# Fitting a minibinder to a universal stress protein

The binder covers a patch of strand, helix and loop on a nucleotide-binding universal stress protein of the UspA family, from Actinomycetes. The patch mixes hydrophobic side chains, polar groups and accessible backbone.

Target sequence: MATRVVVATDGSLESLEAARALPGLLDAAHVEEVLVVAVLSPTAAVPFRDEIGSAGRPSPGPDPTSPSYRQEAESAVAVVAAALEGWAARVRTQVRSGSAAAEIVEAAEEFRGDLIVLASGSKGLTKTVLLGSTALRVQHSAPCSVLVWRPTRT

Starting design, 87 residues: MVLVFDYGDYKVKIPIDKIKYKGNESYPIKNIFPYKDDKGRLIVELELEFPDGSKAMILLRIKDNKVEIKKPEGLEIDVKIEEIKKR

Backbone model:
């Protein structure tokens, strides 16, 4: 059976770690295609994180819709896709704009994804996982199974 | 769908679309939480949601070539462990 996998990134190191964990978690022979999705959140205080992208950029200012944020998102999906290329036979990338959870769910629907992969976020999670708002919303609305990678705690 | 986890020299196969409760219908796994604990064991938490909105949790703990399964009585899951052939 072949699985279509959506991997979401918000440009954080945690999201890259989740993608890098997939080769040790899923057998590539069972993966048909991976879609790497980044979502720009133009109404958020930080429209996209710059922790994994390497876009050199002029500083166009704090405008959430500036080309600098889109360039960071495009760099981030490229970095995540590169981490998966030796593992998955087909990897595509997509940058979307809007509410992160809604856009991830819509991307999974359009892609006919069987699995969405997210990072659990940050912030001192307990043994009982309290997910960040995006992961929780995706789990609520997703059309498929959701895999949430946890950093290393029980 | 079958999730295949690589752990050391083994593959752990979990058929998440063939989980039965009291011999009845396969129930979908809604959420999957894999992680490594502080002893390096692979832990996989699987959350099912039943039609009435209630939930059940299956916990897999993989150590060496063994899988420990903790689950509610009446749940049937066919977890397979296969050794990756050495050179």

Every structure and binding change here comes from computer modelling of the interface, and none is measured. Each trial mutates the parent, meaning the best design so far, and is compared with it.

## Trial 1: Phe5 to Gln, Ile16 to Ala, Pro34 to Asp

Problem: What follows when the binder's Phe5 becomes Gln, Ile16 becomes Ala and Pro34 becomes Asp?

Solution: Computed binding goes down. In the parent, Phe5 on the first strand rests against target Leu25, Pro34 on the third meets Leu25 and Leu147, and loop residue Ile16 grazes Ser145. The variant has no reliable placement. Polar groups may suit those leucines poorly, but no mutation is tested alone.

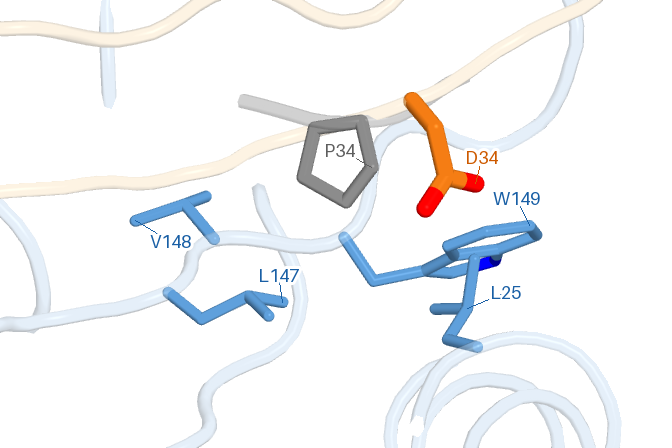
Pro34 to Asp near target Leu25 and Leu147, with the old side chain gray, the new one orange and target residues blue. The close-ups each come from a single predicted structure, whose polar contacts are dashed; the text counts only contacts that most of the models share.

## Trial 2: Phe33 to His

Problem: How does His compare with Phe33 on the binder's third strand?

Solution: It is a poorer predicted binder. Phe33 lies against target Val129, Leu131, Gln139, Val148 and Arg150, whereas the variant's position is uncertain. A smaller, more polar ring probably covers this partly hydrophobic surface less well.

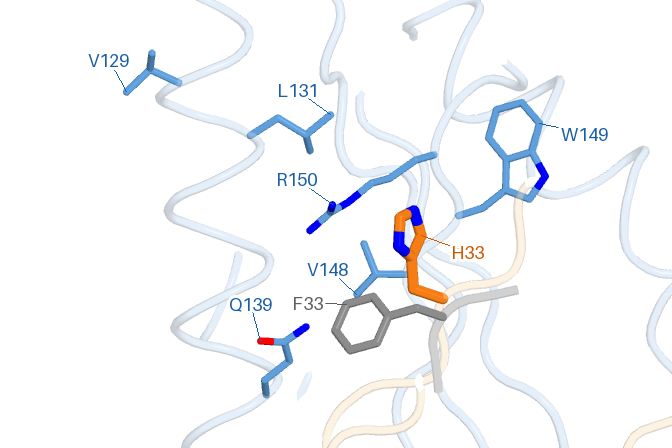
Phe33 to His near target Val129, Leu131, Gln139 and Val148.

## Trial 3: Phe5 to Ile, Asp17 to Phe, Ile32 to Met

Problem: What happens with Phe5 to Ile, Asp17 to Phe and Ile32 to Met together?

Solution: The variant comes out behind in the prediction, and cannot be placed with confidence. The parent's Ile32 pairs its backbone with target Val146 and Val148 and touches Leu147, while loop residue Asp17 has no lasting contact. Losing strand-favoring Ile32 could matter, as could reshaping Phe5 against Leu25.

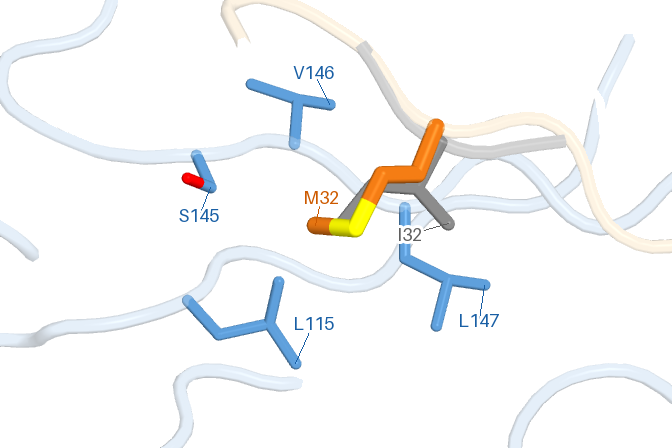
Ile32 to Met near target Val146 and Leu147.

## Trial 4: Phe5 to Trp, Asn31 to Trp, Ile32 to Met

Problem: How does the binder take Trp at both Phe5 and Asn31, with Met at Ile32?

Solution: Predicted binding falls, and no dependable pose emerges. The third-strand amide that hydrogen-bonds to target Gln139 goes with Asn31, and two bulky rings may crowd the interface. Their effects cannot be separated from that of Met32.

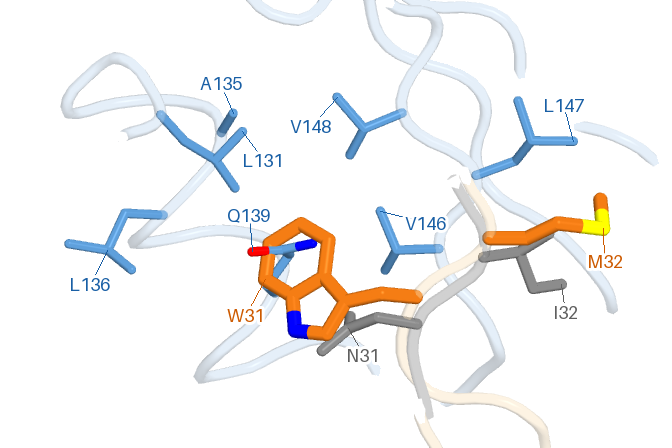
Ile32 to Met and Asn31 to Trp near target Gln139, Val146 and Leu147.

## Trial 5: Lys36 to Arg

Problem: What does Arg do in place of the third strand's Lys36?

Solution: Computed binding stays about level. Both residues are long and positive, and both only brush target Thr152. The parent is kept.

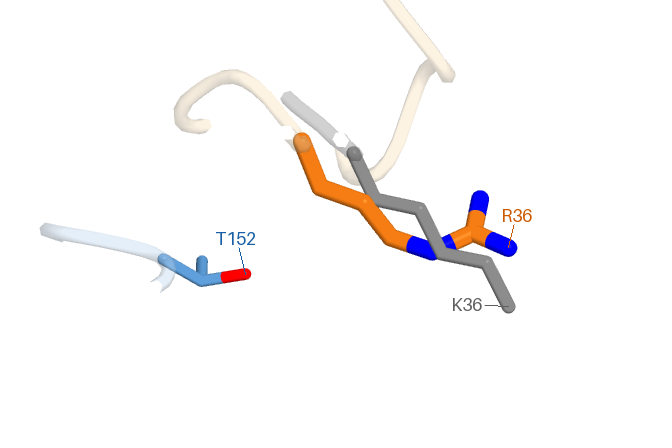
Lys36 to Arg near target Thr152.

## Trial 6: Pro34 to Ala

Problem: How does Ala compare with Pro34 on the third strand?

Solution: Ala comes out ahead in the prediction and is carried forward. Proline's contacts with target Leu25 and Leu147 give way to packing on Trp149 and backbone hydrogen bonds with Val148 and Arg150. Binder Val4 also gains a backbone bond to Leu25.

Proline lacks a backbone NH, so supplying one probably extends the strand pairing. Asp supplied one too in trial 1, but brought a charge and two other mutations.

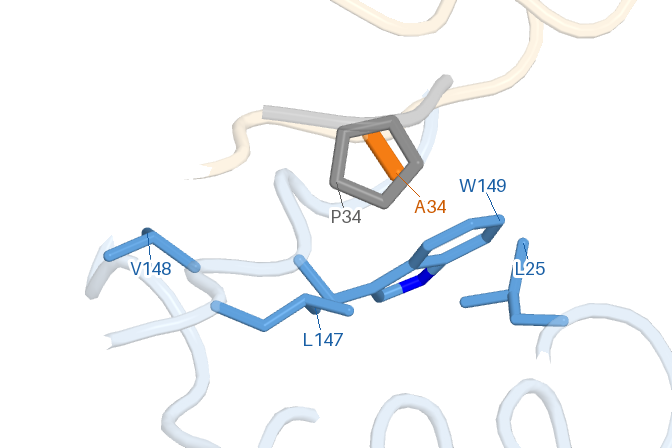
Pro34 to Ala near target Leu25, Leu147, Val148 and Trp149.

## Trial 7: Met1 to Thr

Problem: What follows from changing the binder's terminal Met1 to Thr?

Solution: Computed binding drops. Met1 nestles against target Leu26 and Leu115, while the variant has no clear binding position. Short, polar Thr may be unable to cover those leucines.

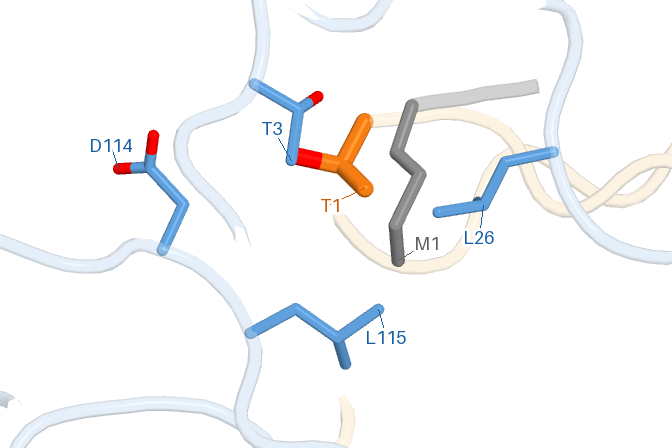
Met1 to Thr near target Leu26 and Leu115.

## Trial 8: Tyr35 to Asp

Problem: How does Asp fare in place of the third strand's Tyr35?

Solution: The variant is a poorer predicted binder, with an unresolved pose. Tyr35 leans on target Arg150. Asp offers a complementary charge, but it loses the ring's broad surface and generally favors strands less, which may outweigh any attraction.

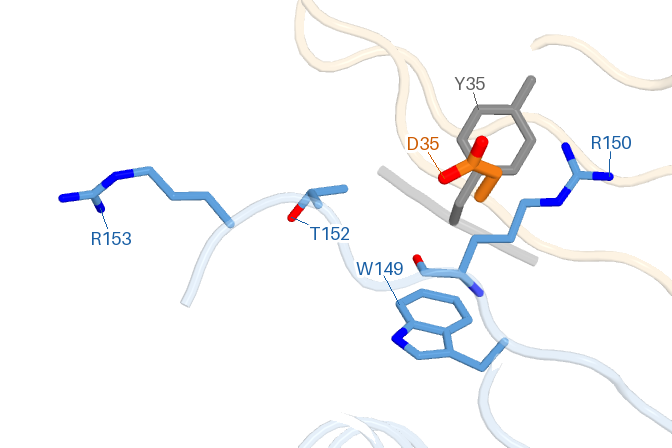
Tyr35 to Asp near target Arg150.

## Trial 9: Lys30 to Ser

Problem: What happens when the third strand's Lys30 becomes Ser?

Solution: Ser comes out behind in the prediction, without a trustworthy placement. Lys30 binds target Val146 through backbone atoms that Ser also has, so this contact does not explain the loss.

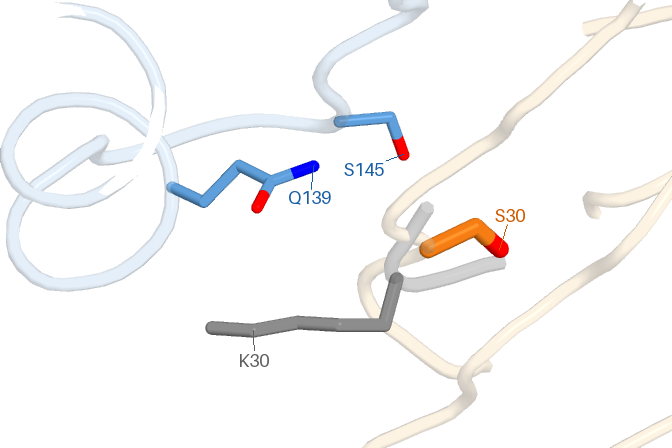
Lys30 to Ser near target Gln139 and Ser145.

## Trial 10: Leu3 to Ala

Problem: What is the effect of Ala at Leu3, on the first strand?

Solution: Computed binding goes down sharply, and the pose becomes uncertain. Leu3 only skims target Leu25 and Leu26, which seems too little to account for this. It may instead support the binder's own fold.

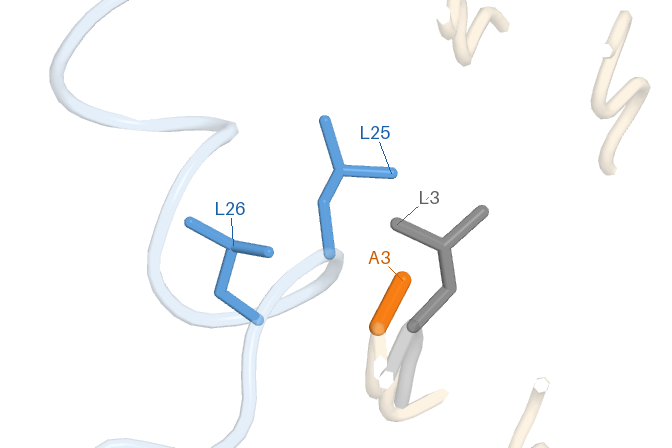
Leu3 to Ala near target Leu25 and Leu26.

## Trial 11: Lys13 to Leu, Lys30 to Ala, Leu42 to Met

Problem: How do Lys13 to Leu, Lys30 to Ala and Leu42 to Met fare together?

Solution: They make a poorer predicted binder with no settled position. In the parent, second-strand Lys13 makes no consistent contact, and fourth-strand Leu42 touches target Leu25 and Trp149. Shortening Lys30 echoes trial 9, though the other mutations could contribute.

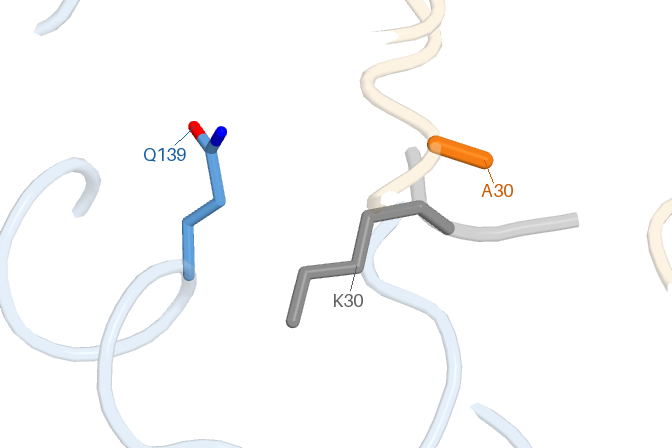
Lys30 to Ala near target Gln139.

## Trial 12: Phe33 to Tyr

Problem: What does changing Phe33 to Tyr do on the third strand?

Solution: The variant comes out far ahead in the prediction and becomes the parent. Tyr keeps Phe's contact with target Val148 and adds a hydrogen bond to Gln139. Binder Asn31 also gains a bond to Gln139, and Lys30 gains one to its backbone.

His can hydrogen-bond too, yet lost in an earlier parent. The advantage probably lies in keeping the six-membered ring while placing a hydroxyl at its tip.

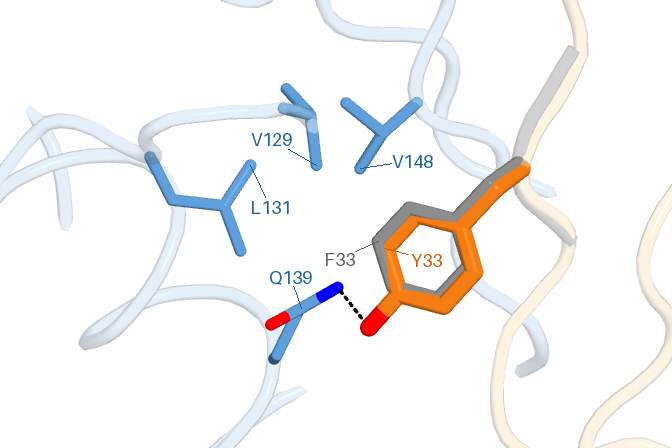
Phe33 to Tyr near target Gln139 and Val148.

## Trial 13: Val4 to Thr, Phe5 to Leu, Leu42 to Ile

Problem: What follows from Val4 to Thr, Phe5 to Leu and Leu42 to Ile together?

Solution: Computed binding goes up, and all three are kept. Thr4 retains the backbone bond to target Leu25 but sheds contacts with Leu26 and Asp27. Leu5 meets Leu25 as Phe did, and Ile42 adds Ala21 and Gly24 to its predecessor's Leu25 and Trp149.

Elsewhere, binder Ala34 gains Leu147 and Lys36 gains Trp149, while Val2 loses target His30. A snugger hydrophobic fit is plausible, but the credit cannot be divided.

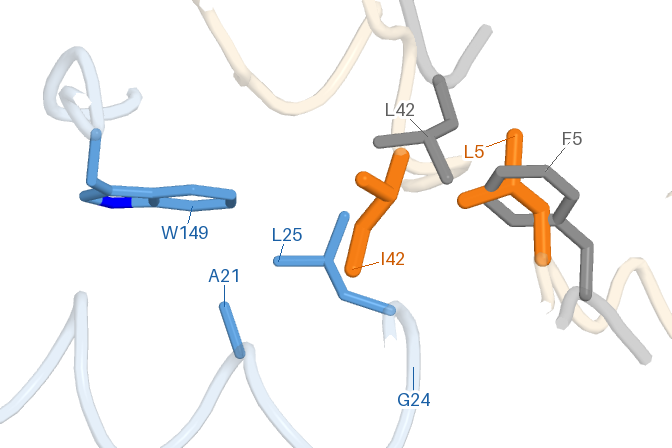
Leu42 to Ile and Phe5 to Leu near target Ala21, Gly24, Leu25 and Trp149.

## Trial 14: Asp6 to Asn

Problem: How does Asn compare with the first strand's Asp6?

Solution: It is a much poorer predicted binder. Asp6 hardly reaches target Gly24, whereas Asn hydrogen-bonds to the backbones of Pro23 and Gly24. However, binder Met1 loses Leu26, Ala34 loses Leu147 and Ile42 loses Gly24. The new bonds may pull the binder away from better packing.

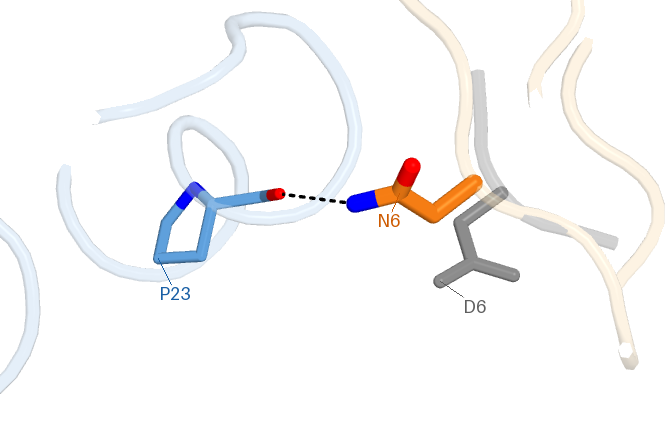
Asp6 to Asn near target Pro23.

## Trial 15: Leu5 to Phe, Ile29 to Met, Lys36 to Arg

Problem: What happens with Leu5 to Phe, Ile29 to Met and Lys36 to Arg combined?

Solution: The variant falls far behind in the prediction and lacks a reliable pose. In the parent, Leu5 touches target Leu25, loop residue Ile29 bonds through its backbone to Ser145, and Lys36 lies on Trp149 and Thr152. Arg36 was neutral earlier, but its surroundings have changed, so the cause stays open.

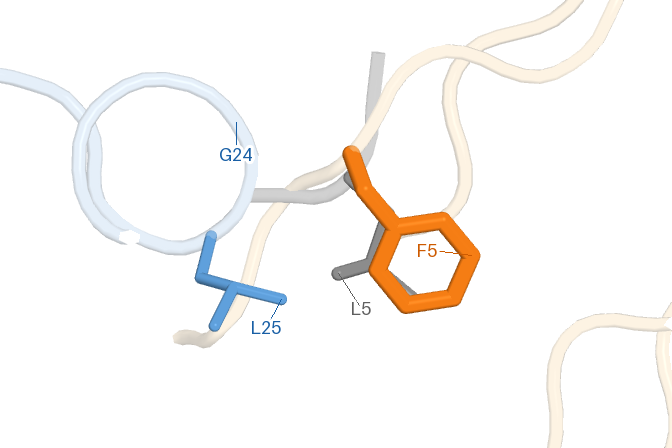
Leu5 to Phe near target Gly24 and Leu25.

## What this target wants

The best design comes from trial 13 and carries Thr4, Leu5, Tyr33, Ala34 and Ile42. It is a far better predicted binder than the start, with a confidently modelled interface.

Final sequence: MVLTLDYGDYKVKIPIDKIKYKGNESYPIKNIYAYKDDKGRIIVELELEFPDGSKAMILLRIKDNKVEIKKPEGLEIDVKIEEIKKR

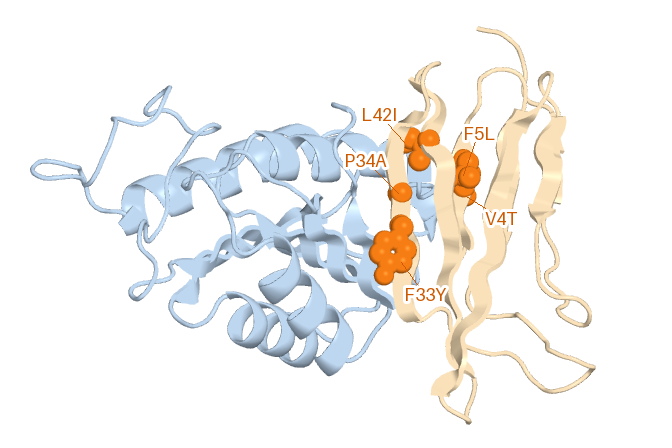
The final complex, with the target pale blue, the binder pale orange and side chains that differ from the start as orange spheres.

The predictions favor a binder strand whose positions 30, 32 and 34 pair with the target's backbone from Val146 to Arg150, with Ile at 32 and Ala rather than Pro at 34. Target Gln139 takes hydrogen bonds from binder Lys30, Asn31 and especially Tyr33, while target Arg150 forms a salt bridge with binder Glu45.

They also favor hydrophobic cover: binder Met1 on target Leu26 and Leu115, Leu5 on Leu25, and Ile42 against Leu25 and Trp149. Support for the last two comes only from a combined trial.

On this computed evidence, avoid shortening binder Met1, Leu3 or Lys30, placing His at 33 or Asp at 35, and trading packing for extra hydrogen bonds, as Asn6 appears to do.